# Side-chain edits at a nanobody interface with a DUF4440 protein

The target is a bacterial DUF4440 domain-containing protein: MTNEIENVRNVLCEWYVAMENHDTKKLAAALSDTFLLIEHDELLDGKYLIEMLSGEEDSTLVANLHDFHITVSGDTAWSTHRNSEVFTSPTKEPLALEFLETVVLIKKDGNWLMDRYHATRLSPAEI

The starting nanobody, numbered sequentially along its chain, is: QVQLVESGGGLVQAGDSLRLSCAASGRINKNGLMGWFRQALGKEREFVAVIKWFSGRTYYTDSVKGRFTISRDNAKNTVYLQMNSLKPEDTAVYYCARFPLNDVDIFRDPSYALYWGQGTQVTVSS

Modelled complex:
């Protein structure tokens, strides 16, 4: 029971490690066949997401997921959490972004896969 | 390394048209916004137009609506700004910018841009 909460948290955190490492195979492997991302006013599927995350070659994203609220119910889970991201590029100071996110996961063949991803960008630190 | 290169600026008369181009080198992340800002002498850099790279949806500052059109060519990694019915108040250095997110509010603060071009001068004489 508590091990599944940790397994879900690990899938979410490890996905961002794969993104930092530009490991598109690992990024794709964590998504279900029915994956959808809500990004502002657009609805994106997994194929488009992986293409977008193939990335600008000089930029790096580091994410810190924290303040998790995870529920596991059978082969379904959902997590609401905060995400503090830092983008780096060679041409400007690091860019810090903050998000409040909800991710729905499904368990298939013993693996937790992300099925829905909804993120809201929070106001800049200038609150 | 991603670089943004603007071209197409020049000296024109009021009422004329110009077309600006911004070519991007290197791999472009399709999860974001690309667009145009301008800076008149002695003024702050201001938003002109942006396009969502993925969907092609566009946004304009009010003073250019109906006169300027932003578009993109995915195959050439290039964004364009067609400027019609130019006015002396359009005189500025025009900068191409790339933003990391597909969030329309992010372009309201130019500090969120990941990359800037070096700019191209547009001068509209009366």
């Amino acid at each position: 029971m508590t091990n599944e909460i940790e397994n879900v948290r690990n899938v979410l955190c490890e996905w961002y490690v794969a993104m930092e490492n530009h490991d598109t195979k690992k990024l794709a492997a964590a998504l279900s066949d029915t994956f959808l991302l809500i990004e502002h006013d657009e609805l994106l599927d997994g194929k488009y997401l992986i293409e977008m995350l193939s990335g600008e070659e000089d930029s790096t994203l580091v994410a810190n997921l924290h303040d998790f609220h995870i529920t596991v119910s059978g082969d379904t889970a959902w997590s609401t959490h905060r995400n503090s991201e830092v983008f780096t590029s060679p041409t400007k100071e690091p860019l810090a972004l903050e998000f409040l996110e909800t991710v729905v996961l499904i368990k298939k063949d013993g693996n937790w896969l992300m099925d829905r991803y909804h993120a809201t960008r929070l106001s800049p630190a200038e609150i | 390394q991603v670089q943004l290169v603007e071209s197409g600026g020049g000296l024109v008369q009021a009422g004329d048209s110009l077309r600006l181009s911004c070519a991007a080198s290197g791999r472009i992340n399709k999860n974001g916004l690309m667009g145009w800002f301008r800076q008149a002498l002695g003024k702050e850099r201001e938003f002109v137009a942006v396009i969502k790279w993925f969907s092609g949806r566009t946004y304009y500052t009010d003073s250019v609506k109906g006169r300027f059109t932003i578009s993109r060519d995915n195959a050439k990694n290039t964004v364009y700004l067609q400027m019609n019915s130019l006015k002396p108040e359009d005189t500025a250095v025009y900068y191409c910018a790339r933003f990391p997110l597909n969030d329309v509010d992010i372009f309201r603060d130019p500090s969120y841009a990941l990359y800037w071009g070096q700019g191209t001068q547009v001068t509209v004489s009366s």

All structures and outcomes here are computed predictions, not experimental measurements.

## 1. L101W, N102R and S111K

The CDR3 edits L101W, N102R and S111K rank level with the starting design, which remains the incumbent. Leu101 lies against target Leu97 and Phe99, whereas tryptophan reaches Met19, Leu49, Met52, Leu53 and Phe87. Arg102 replaces hydrogen bonds to target Glu39 and Glu42 with salt bridges to Glu39, Glu85 and Glu101. Lys111 keeps a backbone bond to target Lys92. Lost salt bridges from binder Lys30 and Arg98 may offset the gains.

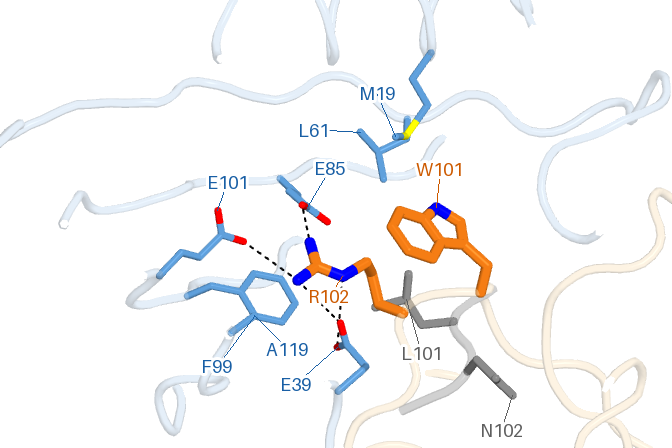
N102R and L101W (old side chains gray, new orange) are shown with target residues in blue, including Met19, Glu39, Glu85 and Glu101. Each close-up shows one of several predicted models, with close polar atoms joined by dashes; some don't hold up in repeat predictions, and the text doesn't count them.

## 2. L101P, N102R and Y112F

Combining L101P, N102R and Y112F leaves the rank essentially unchanged, and the incumbent stays. Pro101 meets target Met52 and Phe87, and Arg102 pairs with target Glu39 and Glu85. Phe112 preserves tyrosine's packing against target Leu95 and Leu97. Binder Asp103, however, loses its salt bridge to target Arg121 and approaches Glu42, a possible repulsion.

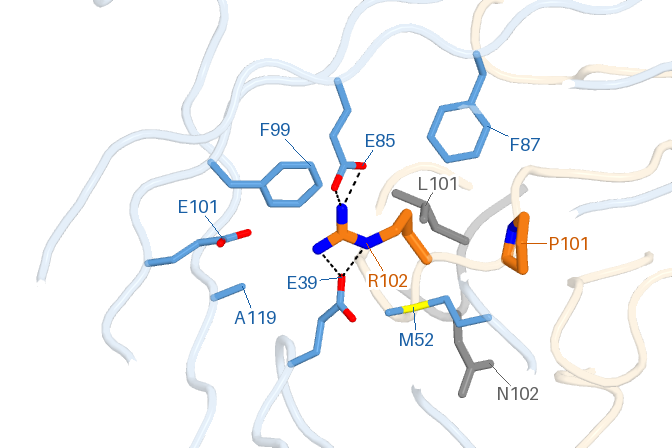
N102R and L101P appear near target Glu39, Met52, Glu85 and Phe87.

## 3. F54P, L101W and N102R

With F54P, L101W and N102R, the design ranks higher and becomes the incumbent. Trp101 again occupies the hydrophobic patch, and Arg102 joins the glutamate cluster. In CDR2, Pro54 retains phenylalanine's contact with target Leu44 but gives up Tyr48. This design differs from round 1 only in having Pro54 and keeping Ser111, so either could explain the advantage.

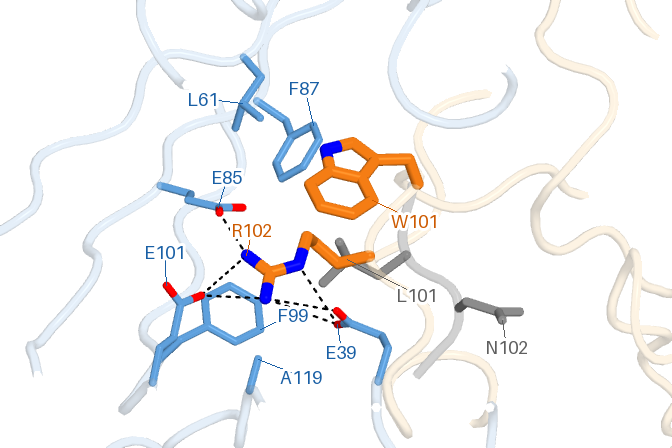
N102R and L101W are drawn with target Glu39, Glu85, Phe87 and Glu101.

## 4. R27Y and D105F

R27Y with D105F ranks about the same and is not kept. In CDR1, Tyr27 still rests against target Glu56 but lacks arginine's hydrogen bonds to the Gly55 and Glu57 backbones. Phe105 touches target His40, as aspartate does. Neither ring finds a new partner.

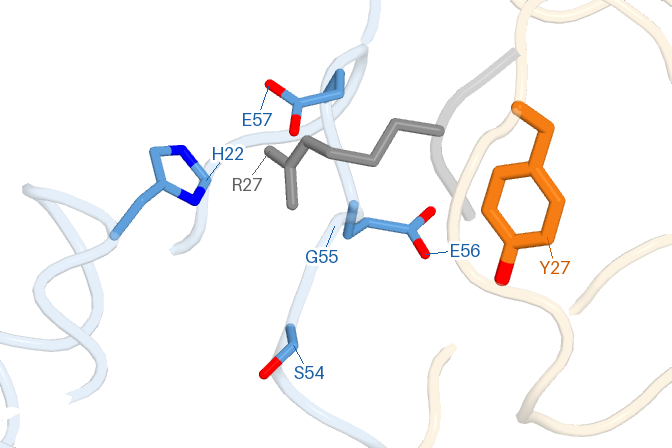
R27Y is shown beside target Gly55, Glu56 and Glu57.

## 5. I28T and W101P

I28T and W101P produce a near tie, leaving the incumbent in place. Proline gives up most of tryptophan's hydrophobic packing and only grazes target Met52 and Phe87. Meanwhile, binder Arg27, Thr28 and Asn29 gain backbone bonds to the target loop carrying Glu56 and Asp58. These may compensate, or Trp101 may matter less than its contacts suggest.

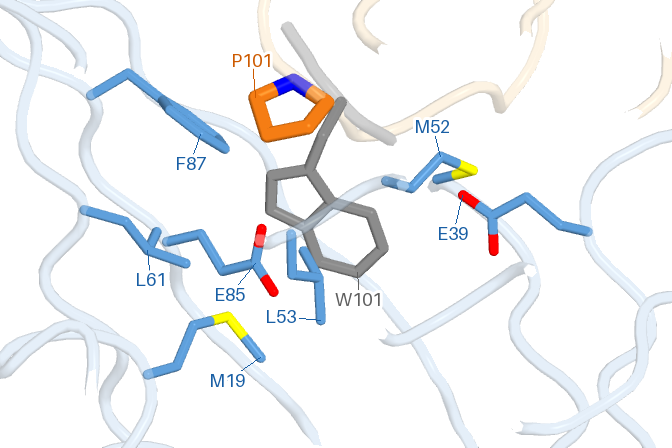
W101P appears among target Met19, Met52, Leu53 and Phe87.

## 6. G26H, N29W and K30R

The CDR1 edits G26H, N29W and K30R rank alongside the incumbent and are dropped. Arg30 turns lysine's marginal contact with target Glu51 into a salt bridge, while Trp29 loses asparagine's packing and hydrogen bond with target Met52. These effects may cancel. Position 26 has no stable partner either way.

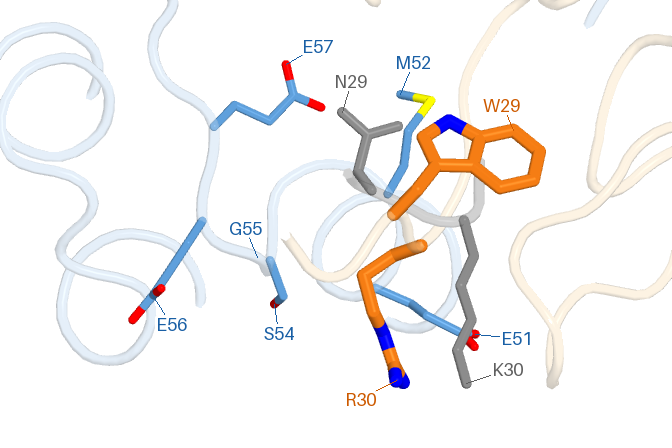
N29W and K30R are shown with target Glu51, Met52 and Gly55.

## 7. K52L and R98L

K52L together with R98L ranks lower, so neither is retained. Binder Leu52 still touches target Glu42 but cannot reproduce lysine's salt bridge to Asp41. Position 98 has no persistent contact before or after. Removing positive charge near an acidic surface is a plausible cause, though the edits are not separated.

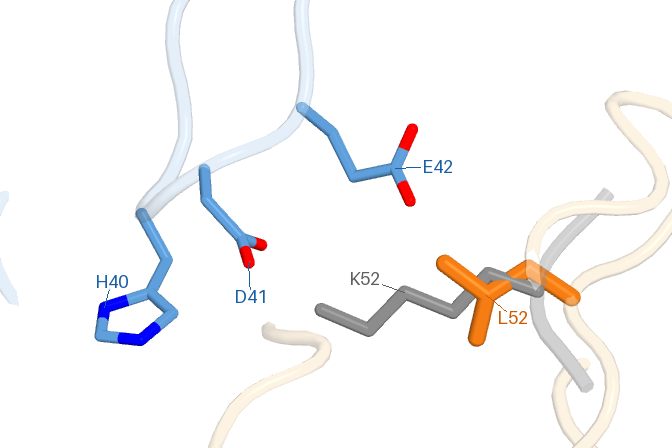
K52L is drawn near target His40, Asp41 and Glu42.

## 8. G32D and R102K

The design carrying G32D and R102K ranks lower and is set aside. Lys102 keeps salt bridges to target Glu85 and Glu101 and hydrogen-bonds to Tyr16, but loses Glu39, Phe87 and Leu97. Its amine probably spans this site less well than arginine's broad guanidinium group. Asp32 may also contribute, adding negative charge without a stable contact.

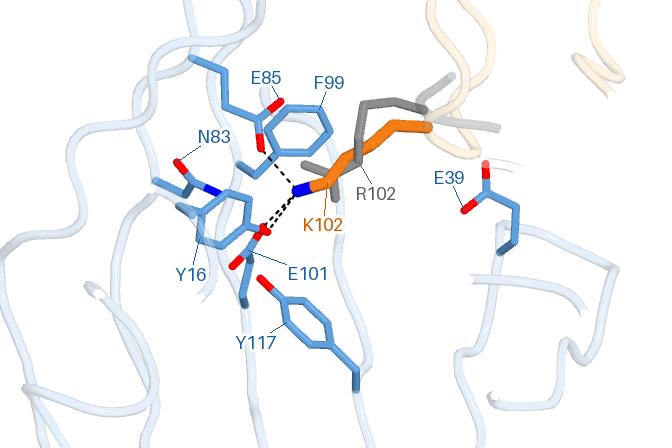
R102K appears with target Tyr16, Glu39, Glu85 and Glu101.

## 9. S55W, D103A and I106L

S55W, D103A and I106L rank higher, giving a new incumbent. Ala103 removes a carboxylate from beside target Asp41 and Glu42, plausibly relieving repulsion. Trp55 exchanges serine's hydrogen bond to target Glu42 for one to the Leu43 backbone and lies against Tyr48. Leu106 keeps target Arg121 but releases Leu97. Binder Trp53 also gains packing against target Tyr48, Glu51 and Met52, so several explanations remain open.

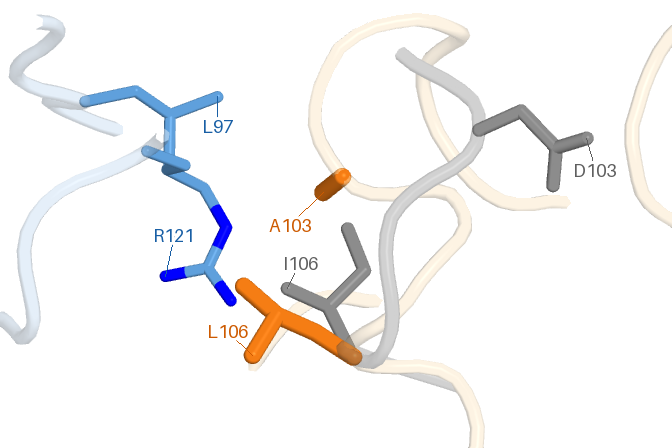
D103A and I106L are shown with target Leu97 and Arg121.

## 10. N31E, L114V and Y115F

After N31E, L114V and Y115F, the design ranks lower and the incumbent stands. Asn31 hydrogen-bonds to the backbone of target Glu51, whereas Glu31 brings a like charge near that residue, probably unfavorably. The shorter Val114 keeps target Phe87 but trades Lys92 packing for a backbone bond to Ser89, which binder Phe115 also touches.

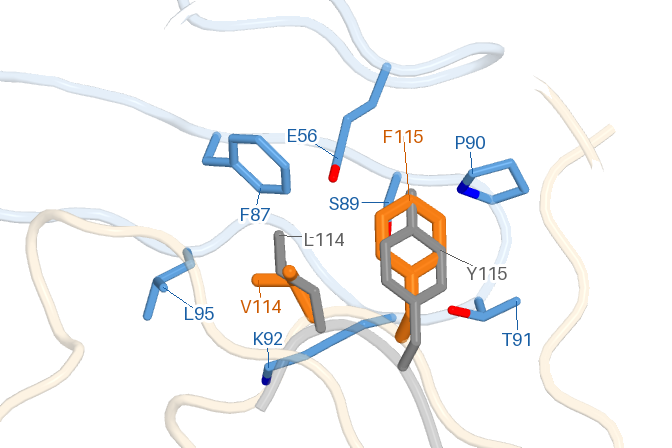
L114V and Y115F appear near target Phe87, Ser89 and Lys92.

## 11. N29S and W55S

The rank scarcely moves with N29S and the reversion W55S, and neither is adopted. Ser29 stays against target Met52 but shifts its hydrogen bond to Glu51. Ser55 recovers its bond to target Glu42, while binder Trp53 loses its recent packing. Trp55 thus seems dispensable, although new backbone bonds to target Glu57 could mask a cost.

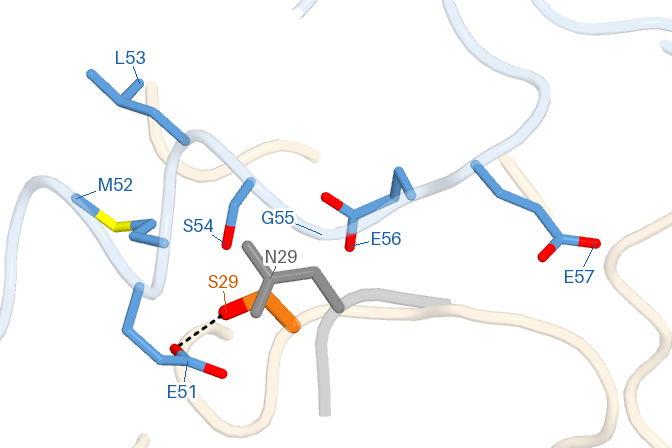
N29S is drawn beside target Glu51, Met52 and Gly55.

## 12. N29H, P54V and Y115F

N29H, P54V and Y115F rank on a par with the incumbent, which is retained. His29 loses asparagine's contacts with target Met52 and Gly55. Val54 covers target Leu44 and Tyr48 as proline now does, suggesting that either compact nonpolar residue fits. Phe115 settles against target Asp58 and Ser89, which tyrosine only brushes.

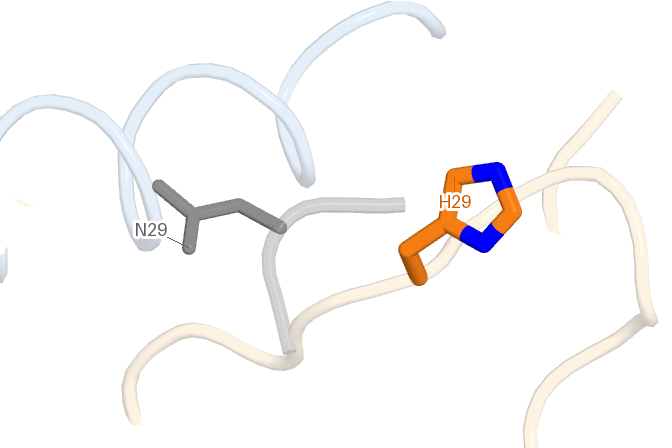
N29H is shown with no target residue close enough to draw.

## 13. N29S and S111A

Pairing N29S with S111A makes no appreciable difference to the rank, so the incumbent continues. Ser29 again hydrogen-bonds to target Glu51 instead of Met52. Ala111 preserves the backbone bond to target Lys92, which needs no hydroxyl. Binder Lys52 loses its salt bridge to target Asp41, cautioning against attributing round 7 to that bridge alone.

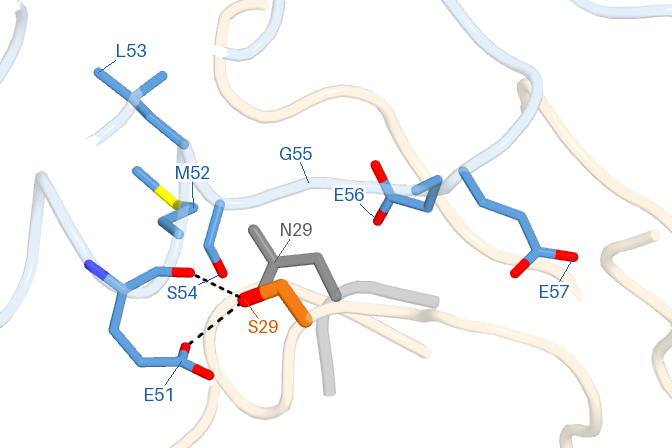
N29S appears along the target segment from Glu51 to Glu57.

## 14. R98Y and L114I

R98Y and L114I rank lower and are discarded. In this incumbent Arg98 forms a salt bridge with target Glu57, while tyrosine offers a hydrogen bond and packing at Glu56. Ile114 retains target Phe87 and Lys92 and adds a backbone bond to Thr91. The lost charge is a likely cause, although binder Trp53 and Trp55 also leave target Tyr48.

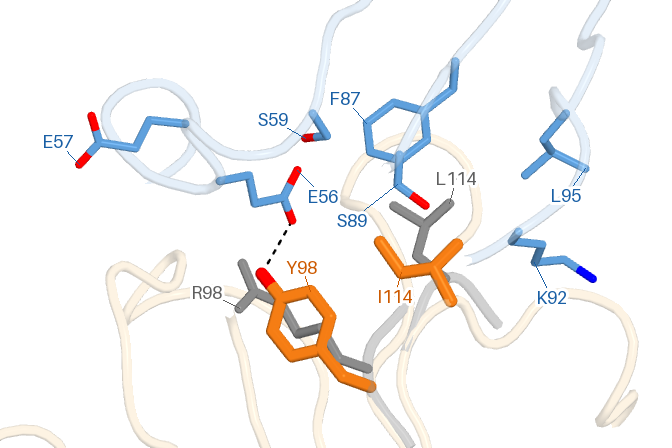
L114I and R98Y are shown with target Glu56, Glu57, Phe87 and Lys92.

## 15. W55I, R102Q and L106I

The combination W55I, R102Q and L106I ranks lower and is not carried forward. Neutral Gln102 hydrogen-bonds to target Glu85 and still meets Phe87 and Phe99, but forfeits arginine's salt bridges, probably the main cost. Ile55 contacts target Leu44 instead of Leu43 and Tyr48, and Ile106 stays against target Arg121.

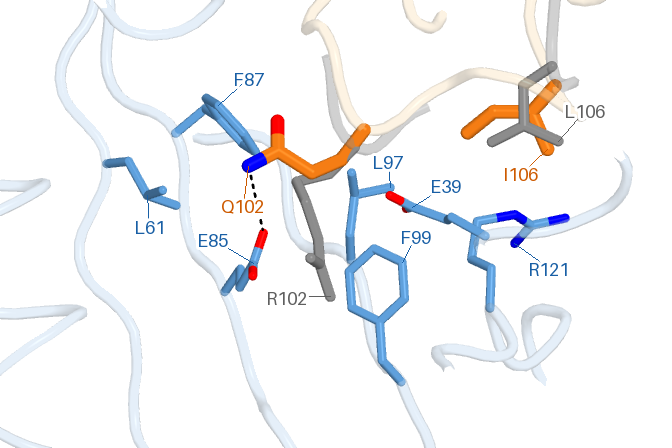
R102Q and L106I are drawn with target Glu39, Glu85, Phe99 and Arg121.

## 16. R27P, R102H and S111K

With R27P, R102H and S111K, the design ranks lower, leaving the incumbent unchanged. His102 contacts target Leu61 and Glu85 without forming salt bridges, consistent with a preference for a long cation here. Pro27, which has no amide hydrogen, loses the backbone bond to target Glu56. Lys111 maintains its backbone bond to target Lys92.

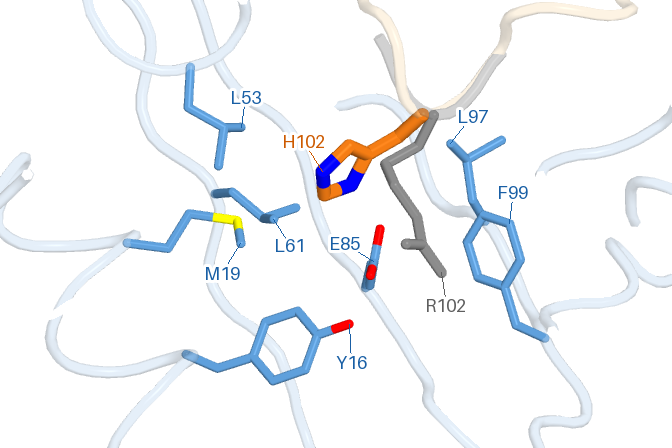
R102H appears among target Tyr16, Leu61, Glu85 and Phe99.

## 17. N29L and S111T

N29L and S111T rank higher and are both adopted. Leu29 relinquishes asparagine's contacts with target Met52 and Gly55, and Thr111 makes the same backbone bond as serine, so their own contacts do not explain the gain. It may be indirect: binder Trp55 shifts from target Tyr48 onto Glu42 and Leu44, and binder Arg57 also settles against Glu42.

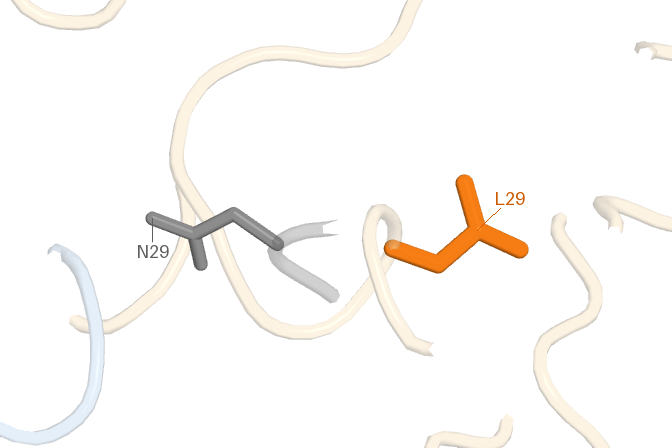
N29L is shown without target residues, as none is near enough to draw.

## The resulting design and the target's preferences

The best design, from round 17, ranks far higher than the start and has a confidently predicted interface. It carries N29L, F54P, S55W, L101W, N102R, D103A, I106L and S111T.

Its sequence is: QVQLVESGGGLVQAGDSLRLSCAASGRILKNGLMGWFRQALGKEREFVAVIKWPWGRTYYTDSVKGRFTISRDNAKNTVYLQMNSLKPEDTAVYYCARFPWRAVDLFRDPTYALYWGQGTQVTVSS

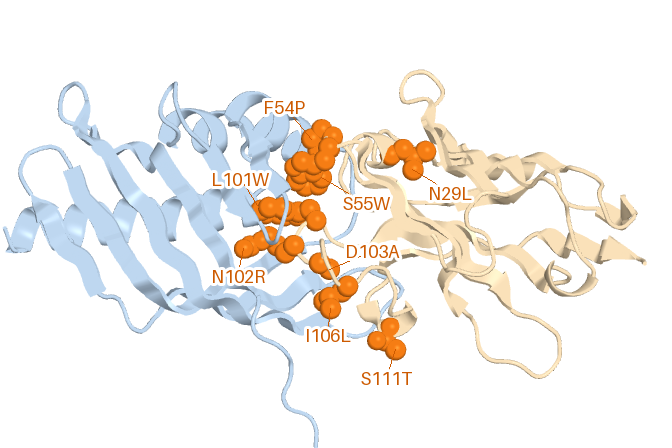
The final complex shows the target in pale blue and the binder in pale orange, with altered side chains as orange spheres.

The predictions favor a binder that answers this target's acidic groups with positive charge and covers the neighboring hydrophobic surface. The clearest preference is arginine at binder position 102, bridging target Glu39, Glu85 and Glu101. It does not guarantee improvement, but every design replacing it ranks lower, always with other edits present. Binder Arg98 pairs with target Glu57, and binder Lys52 and Arg57 serve the target's Asp41–Glu42 patch.

Nonpolar packing comes from binder Pro100, Trp101 and Tyr112 in CDR3, and from Trp53, a compact residue at 54 and Trp55 in CDR2. These preferences appear looser, since designs with Pro101 or Ser55 can hold their rank. Position 111 bonds through its backbone and accepts several side chains, while position 29 needs no direct contact. The predictions argue against acidic residues at binder positions 31, 32 and 103, and against stripping away the cations that face the target's carboxylates.